Scientist: The target is a bacterial dihydrolipoyl dehydrogenase, possibly just one domain of it: MSESIKLIYKILKILEQSMDYPEFDVDRLSPEALGISASRRDALLEMLLKKGYIDGIEVKKYIGDKYNTVIGIENIKITIDGLEYLEDNSLMKKAANLAKGIAEIVS

The starting binder is an antibody Fv: VH: QVQLVQSGAEVKKPGSSVKVSCKASGGTSNSYFLSWVRQAPGQGLEWMGRIITSYGTANYAQKFQGRVTITADKSTSTAYMELSSLRSEDTAVYYCARGLGGGEESLLGFAYWGQGTLVTVSS VL: DIQMTQSPSSVSASVGDRVTITCRASQGSSLYLAWYQQTPGKAPKLLIYAASTLQSGVPSRFSGSGSGTDFTLTISSLQPEDFATYYCQQKYLRKYTFGPGTKVDIK

The predicted pose of the binder on its target:
């Protein structure tokens, strides 16, 4: 529960900071870089898309698959609602002993 | 703790192809990035490309685009690099390499290297 | 693809000398700047990643610095085992590029 919320915050923070660059480094959101399974990464992105916190990706359902697949991740972007979510939840970092780790991810 | 073991040396004729394998052991069940790097005799290191094992997606250096194919078989923990249309200039030691650990560190530098595979291209 | 340069291409030095090697990357960030040591006949060894972080087991006489496009590897007091070729490496988006190398020879 709190681990998924931490990942959601991390994903949105990465996207907010990538706005300074003309191209997005999709490796930062890879299952490998987030340390999660591909199905969990895609599920989190689908949830964020449905909440309107991100945009630019597509969700494709393959016959026989338990979970949908995200495509077009290179076009991912944060929305105004996503930025407001980050602002409203910035106080979650007050309890985080890993603020330095988050700063390294975004630098 | 992670070990990368490559297939043995090969001698090839110009115009043929070579496929080098890289078997990983000692790691836990993570998806990972794996790169191929070559070094011609007396020359520097040359990154050829990499694969993302979670999706099987590969990216290549422009110099090798169209001649190199990198694949992985997750069931055997083995990655492959195939270089086609070989020329004498392709004579080199070919290395596989991967990043430090899981998570963000997997992107930061190649901590684990295979022993290298000498590929000699001669007529 | 990234353009990488290293300076000098070679240096002759004595045990105990301070050796400085510079690297310029046309794109990328300090987060993805790495340094490698290679002795003849062996695979490269990771020395430094994220521009300044020492890899586990690397002696403290090695240090890295720099930001933007310019980076430096320093060996504070050269030891006999340090005679080798040194490479920088940068990642930009999904691709890596090695610098051309700097050979450190015994004087």

Where does it sit?

Colleague: On an acidic stretch of loop and helix, roughly from the target's Tyr21 to Ala33. Numbering is sequential along each chain; H: and L: mark the antibody's heavy and light chains, and unprefixed residues are the target's. Salt bridges join H:Arg50 to Asp27, L:Lys91 to Asp25 and Asp27, and H:Glu104 to Arg28, while H:Phe33 and H:Leu107 pack against the same stretch. All structures and effects on binding here come from computation, not experiment.

Scientist: What happens with H:T53R in CDR-H2 plus H:E104Y in CDR-H3?

Colleague: That mutant is a far poorer predicted binder than the parent, meaning the best design so far. H:Thr53 only grazes Glu32, but H:Glu104 pairs with Arg28 and forms a backbone hydrogen bond to Ala33. The mutant cannot be placed reliably on the target. Tyrosine lacks the charge for that salt bridge, though either mutation could be responsible.

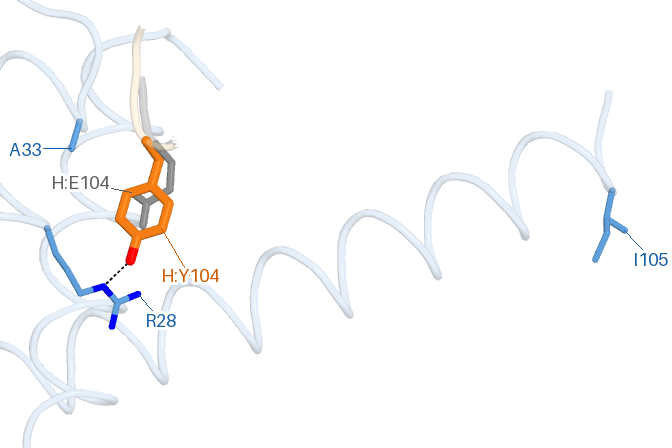
H:E104Y near Arg28 and Ala33, with the old side chain gray, the new one orange and target residues blue. Each close-up shows one of several predicted models, with close polar atoms joined by dashes; the text follows the consensus of the predictions, so the two can differ.

Scientist: And H:L107K, also in CDR-H3?

Colleague: It is predicted to diminish binding sharply. The parent's leucine rests against Asp27, Arg28 and Ala33, and with lysine no dependable binding geometry emerges. Although the site is acidic, this spot probably needs nonpolar bulk, and a positive charge beside Arg28 may be unwelcome.

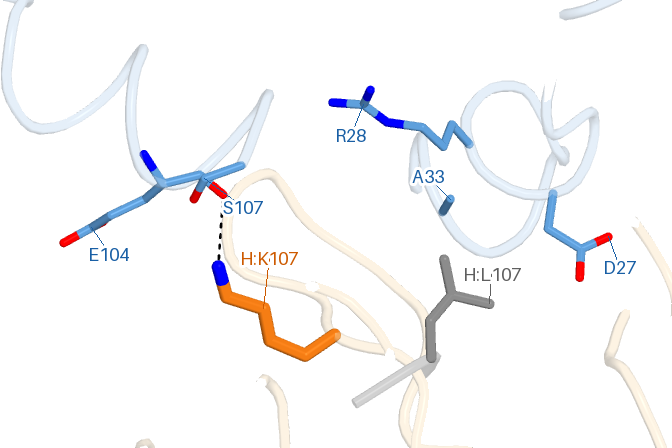
H:L107K with the target's Asp27, Arg28 and Ala33.

Scientist: What about H:F33R in CDR-H1 with H:S54R in CDR-H2?

Colleague: The pair scores far below the parent. H:Phe33 lies against Asp27 and Glu32, while H:Ser54 touches Pro31 and hydrogen-bonds to Glu32. The mutant's position is uncertain. Two long, charged side chains may fit badly where a flat ring and a small hydroxyl sit, but their effects are not separable.

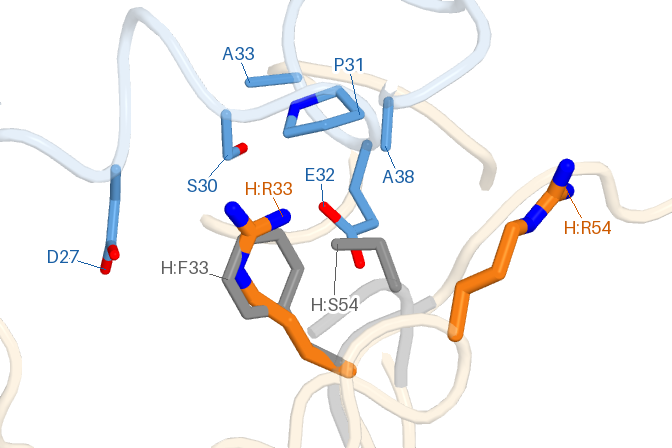
H:F33R and H:S54R overlaid on the parent's pose, near Asp27, Pro31 and Glu32.

Scientist: How does H:Y32K in CDR-H1 fare alongside L:R94G in CDR-L3?

Colleague: Together they are expected to reduce affinity. H:Tyr32 has only glancing contact with Glu32, and L:Arg94 leans on Val26. There is no trustworthy model of the new complex. Losing an aromatic ring or adding glycine's flexibility could unsettle either loop.

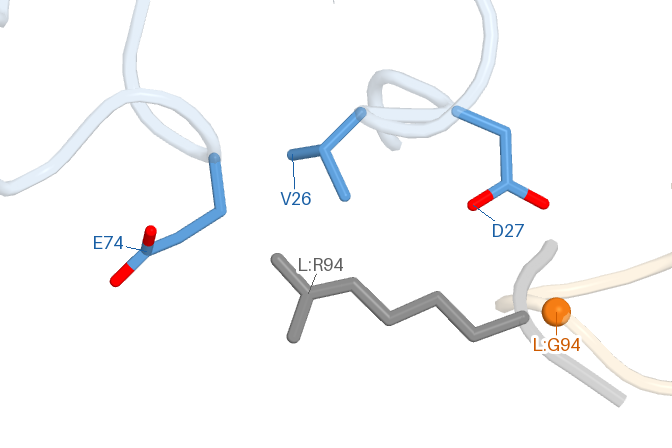
L:R94G beside the target's Val26 and Asp27.

Scientist: And L:R94A on its own?

Colleague: This is a better predicted binder, and it becomes the parent. The contact with Val26 goes, and alanine just brushes Asp27, so new contacts don't explain the gain. Perhaps a long, flexible arginine costs more to accommodate here than it gives back.

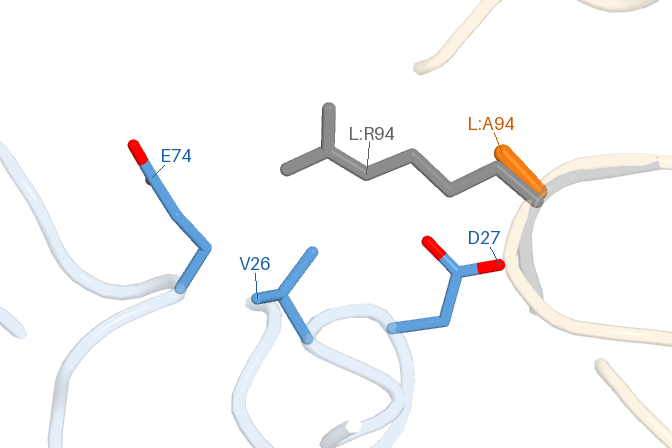
L:R94A beside the target's Val26 and Asp27.

Scientist: What does H:S54P do with L:L93R, in CDR-L3?

Colleague: The combination is predicted to be strongly deleterious. In the parent, H:Ser54 hydrogen-bonds to Glu32 and L:Leu93 nestles against Glu23 and Asp25; the mutant finds no convincing fit. Proline has neither a hydroxyl nor a backbone NH to donate, and arginine may pack less neatly than leucine. Either could matter.

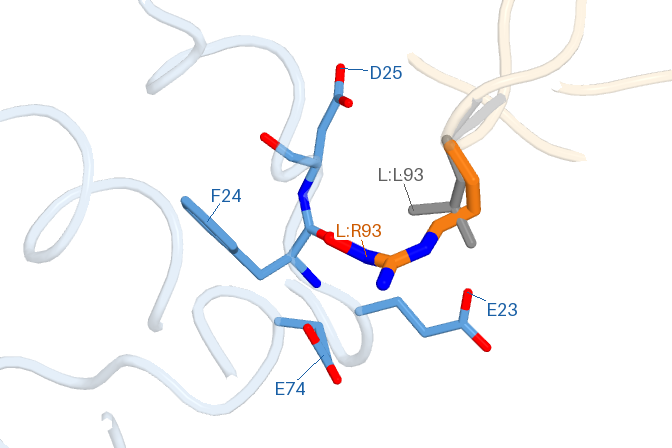
L:L93R near the target's Glu23, Phe24 and Asp25.

Scientist: What about H:F33K alone?

Colleague: It is expected to reduce affinity greatly, and its placement is unresolved. Lysine might seem a natural partner for Asp27 and Glu32, but the phenylalanine covers them with a broad, rigid face. I infer that this shape matters more than an extra charge, which also fits the earlier mutant with arginine here.

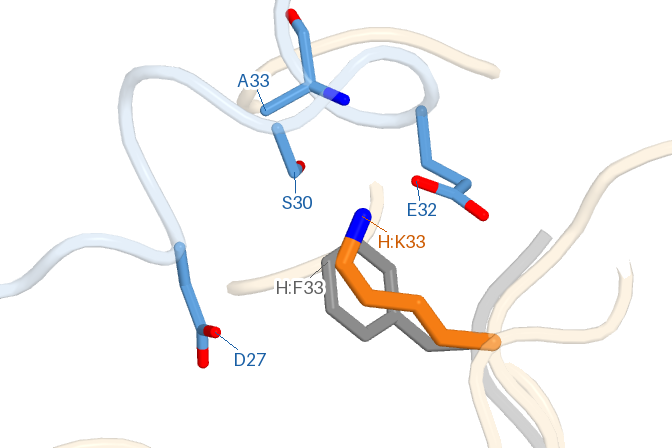
H:F33K superimposed on the parent's pose, with Asp27, Ser30 and Glu32.

Scientist: And L:Y32F in CDR-L1?

Colleague: That is predicted to boost binding, so it joins L:R94A in the parent. Removing the hydroxyl gives up a hydrogen bond to Asp25, and the ring now packs against Arg28. Elsewhere, H:Tyr55 stops packing on Arg41. Aromatic rings sit well against arginine, and that contact may be worth more than a hydrogen bond that water can also supply.

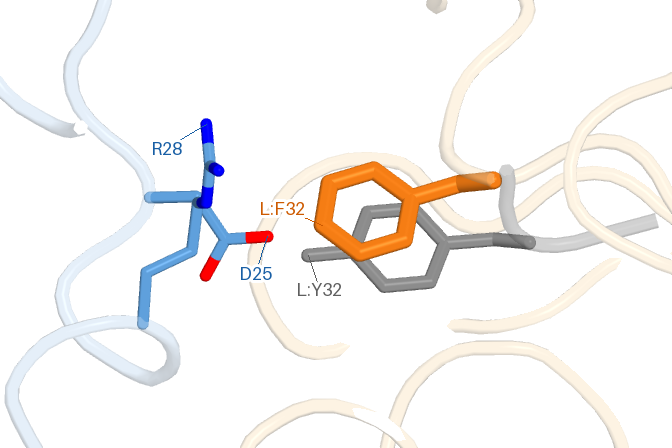
L:Y32F with the target's Asp25 and Arg28.

Scientist: Does the same swap matter in CDR-H2, as H:Y55F?

Colleague: It is predicted to be neutral, and the parent keeps its tyrosine. Both rings lie against Pro31 and Ala38, so the hydroxyl seems to add little in this design.

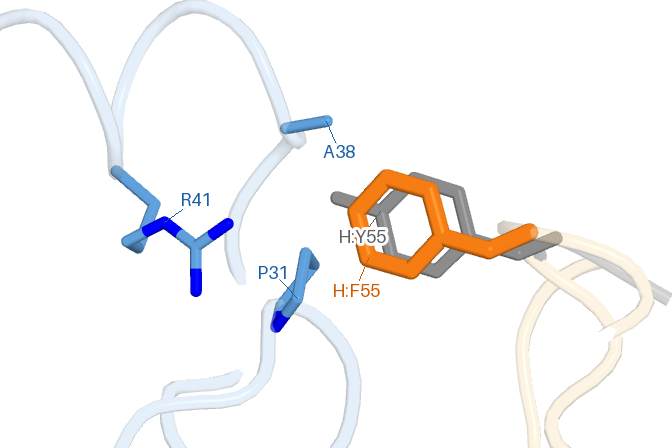
H:Y55F near the target's Pro31, Ala38 and Arg41.

Scientist: How about L:Y92H in CDR-L3?

Colleague: It scores about level with the parent and is not kept. The tyrosine hydrogen-bonds to Glu23, which the shorter histidine hardly reaches. That bond, near the edge of the site, appears to contribute little.

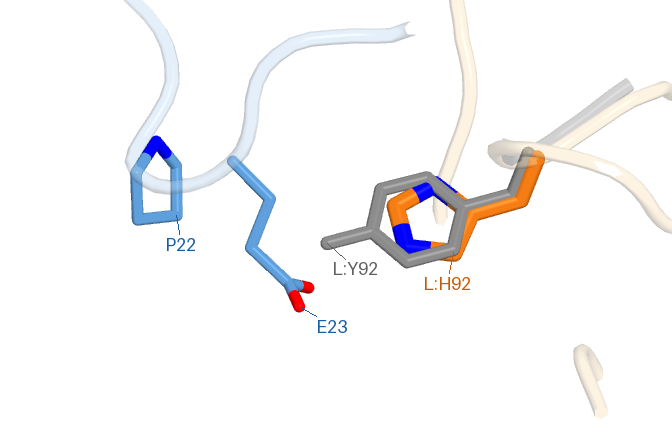
L:Y92H beside the target's Pro22 and Glu23.

Scientist: And its neighbor, with L:K91Y?

Colleague: That makes a much poorer predicted binder. The lysine forms salt bridges to both Asp25 and Asp27 and also packs on Asp27. With tyrosine, the model settles on no clear arrangement. A bulky, neutral ring presumably cannot replace a compact positive group between two carboxylates.

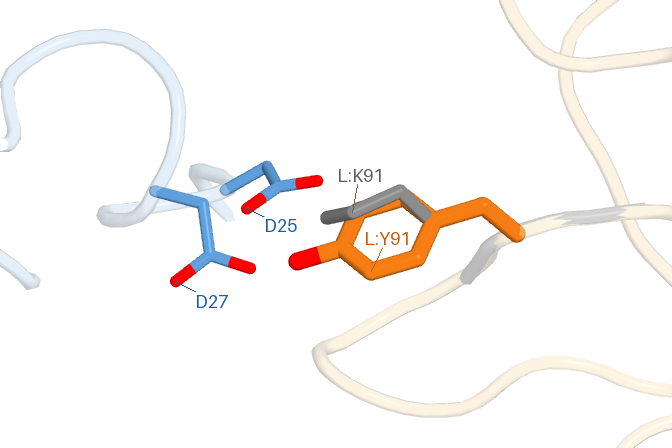
L:K91Y laid onto the parent's pose, with Asp25 and Asp27.

Scientist: What comes of L:F32R together with L:A94Q?

Colleague: They are predicted to diminish binding severely, and the complex cannot be modelled with confidence. L:Phe32 packs on Arg28, so arginine there would bring like charges together. L:Ala94 scarcely meets Asp27, and glutamine restores bulk at that position. Repulsion is plausible, but neither mutation is isolated.

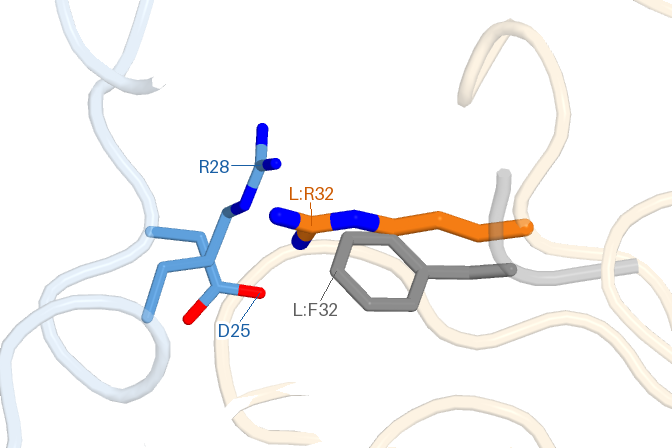
L:F32R overlaid on the parent's pose, near Asp25 and Arg28.

Scientist: What about H:Y55E with L:S29N, in CDR-L1?

Colleague: This pair is expected to enhance affinity, and both mutations enter the parent. H:Glu55 gives up the tyrosine's packing on Pro31 and Ala38 and makes no lasting contact, while L:Asn29 rests on Tyr21 as the serine does. The contacts don't account for the gain. Glutamate might suit nearby Arg41, or asparagine might fit Tyr21 better, but neither can be credited alone.

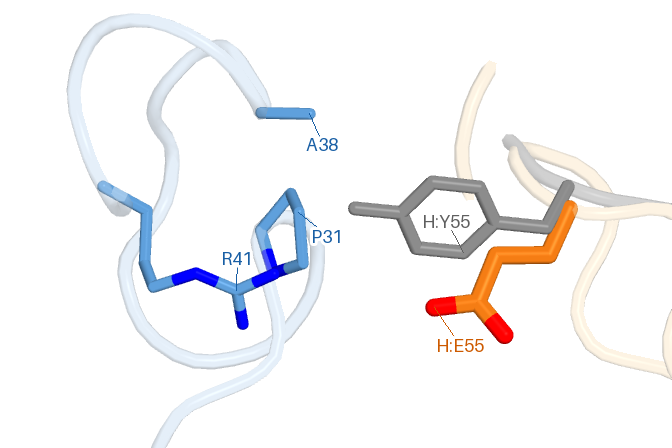
H:Y55E with the target's Pro31, Ala38 and Arg41.

Scientist: And H:E104D combined with L:K91R?

Colleague: The mutant scores far below the parent, despite keeping both charges. H:Glu104 normally reaches Arg28, and L:Lys91 bridges Asp25 and Asp27, but here no reliable pose is found. Aspartate is shorter and arginine has a broader tip, so either may upset the geometry of those salt bridges.

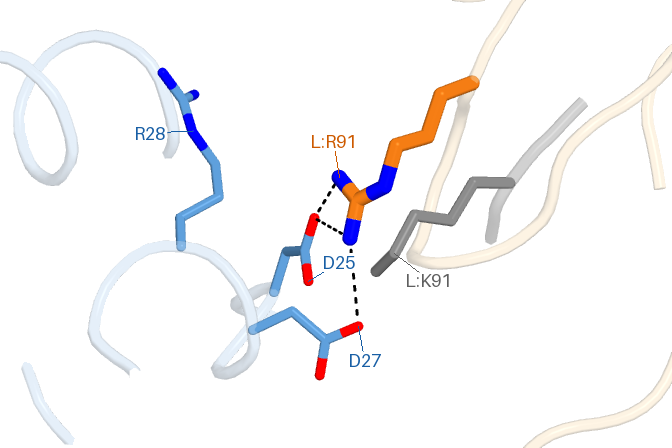
L:K91R near the target's Asp25, Asp27 and Arg28.

Scientist: What does H:G103V do in CDR-H3?

Colleague: A large reduction in affinity is expected. The glycine forms a backbone hydrogen bond with Glu32 in the starting design, though in this parent it only skims Glu32 and Ala33. Valine leaves the binding mode undefined. Its branched side chain may crowd the target or prevent the loop shape that positions H:Glu104.

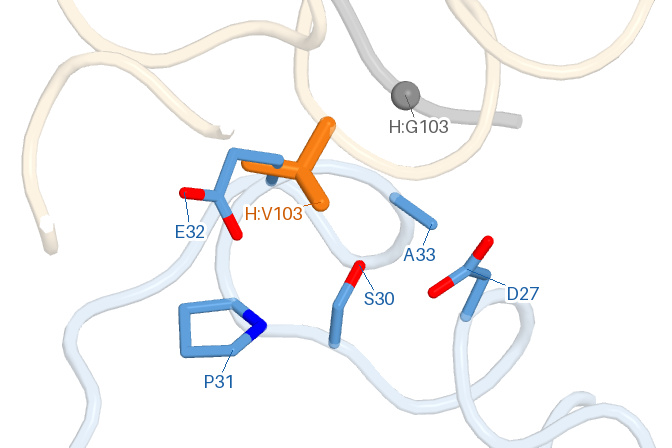
H:G103V superimposed on the parent's pose, near Glu32 and Ala33.

Scientist: How about H:F33Y with L:A94R?

Colleague: The combination is predicted to be deleterious. H:Tyr33 keeps the packing on Asp27 and Glu32 and adds hydrogen bonds to Ser30 and the Asp27 backbone. L:Arg94 regains Val26 and forms a salt bridge with Asp27, and H:Ser54 picks up Pro31. However, H:Leu107 loses Arg28 and L:Tyr92 loses its bond to Glu23. The added polar contacts may not repay the cost of shedding water and shifting the packing. That agrees with the earlier preference for L:Ala94, though the tyrosine's share is unknown.

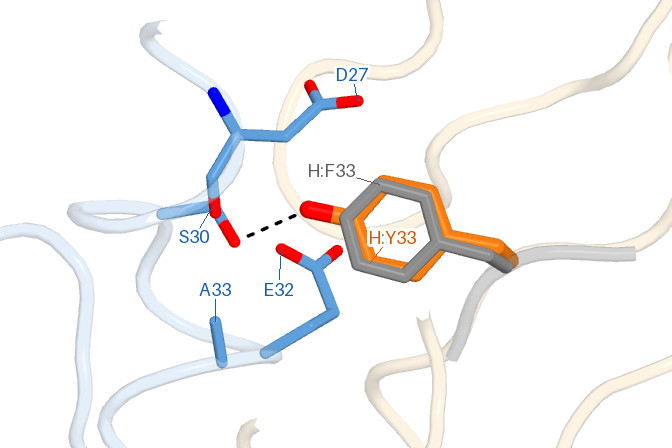
H:F33Y with the target's Asp27, Ser30 and Glu32.

Scientist: And H:R50Y in CDR-H2?

Colleague: It is a far poorer predicted binder. The salt bridge to Asp27 becomes a neutral hydrogen bond, and L:Tyr92 lets go of Glu23. Since losing that Glu23 bond makes little difference in L:Y92H, the missing charge is the likelier cause. Asp27, enclosed by antibody side chains, seems to need its positive partner.

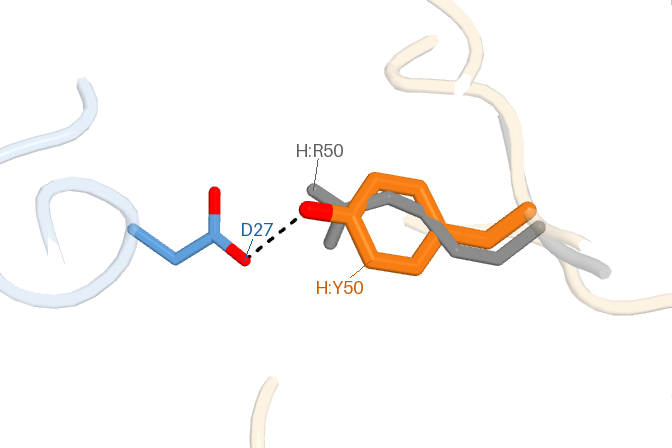
H:R50Y beside the target's Asp27.

Scientist: What happens with H:I52M in CDR-H2 plus L:K91R?

Colleague: They are predicted to diminish binding substantially. Methionine keeps the isoleucine's contact with Glu32 and adds Ser30. L:Arg91 still bridges Asp25 and Asp27 but lacks the lysine's packing on Asp27. CDR-H2 gains contacts: H:Thr53 makes a backbone hydrogen bond to Glu32, H:Ser54 meets Pro31, and H:Glu55 pairs with Arg41. Meanwhile L:Asn29 leaves Tyr21 and L:Tyr92 leaves Glu23, suggesting a shift away from the light-chain side. Both mutants carrying L:K91R score far below the parent, which casts suspicion on it, but it never appears alone.

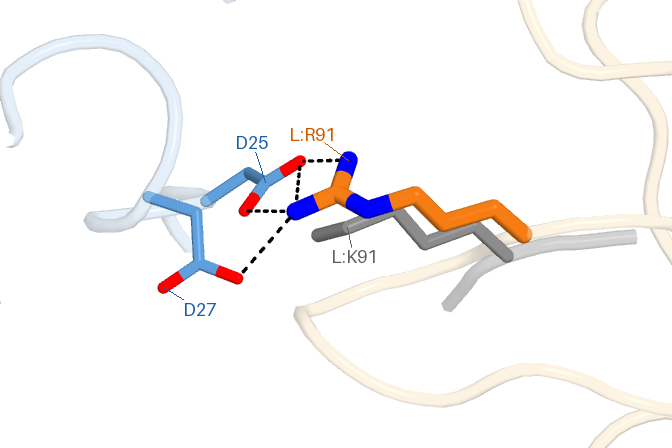
L:K91R with the target's Asp25 and Asp27.

Scientist: Which design is best overall?

Colleague: The one carrying L:R94A, L:Y32F, H:Y55E and L:S29N. It is a far better predicted binder than the start, although its modelled interface is only moderately confident.

Its sequence is: VH: QVQLVQSGAEVKKPGSSVKVSCKASGGTSNSYFLSWVRQAPGQGLEWMGRIITSEGTANYAQKFQGRVTITADKSTSTAYMELSSLRSEDTAVYYCARGLGGGEESLLGFAYWGQGTLVTVSS VL: DIQMTQSPSSVSASVGDRVTITCRASQGNSLFLAWYQQTPGKAPKLLIYAASTLQSGVPSRFSGSGSGTDFTLTISSLQPEDFATYYCQQKYLAKYTFGPGTKVDIK

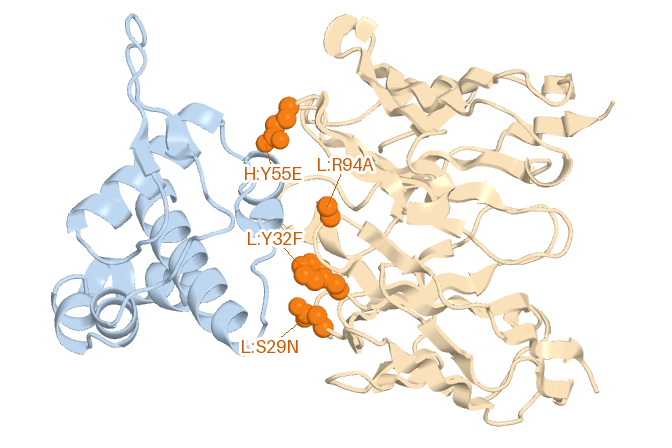
The whole final complex, with the target pale blue, the binder pale orange and side chains that differ from the start as orange spheres.

Scientist: So what does this target want from a binder?

Colleague: The predictions favor precisely placed charges surrounded by nonpolar packing. H:Arg50 and L:Lys91 supply the positive partners for Asp27, with the lysine also serving Asp25. H:Glu104 complements Arg28, though it is only ever changed alongside another residue. Around them, the preference is for phenylalanine at H:33 against Asp27 and Glu32, leucine at H:107 over Asp27, Arg28 and Ala33, and phenylalanine at L:32 against Asp25 and Arg28.

Small residues are favored at H:103, with glycine, and L:94, with alanine. H:Ser31 and H:Ser54 hydrogen-bond to Glu32 and L:Leu93 packs on Glu23 and Asp25, but their individual worth is untested. The edge positions H:55 and L:92 appear more tolerant.

The predictions argue against replacing packing residues with lysine or arginine just because the site is acidic, and against putting tyrosine in place of the charged anchors. Even swaps that preserve charge deserve caution, and extra hydrogen bonds or salt bridges do not by themselves make a better predicted binder.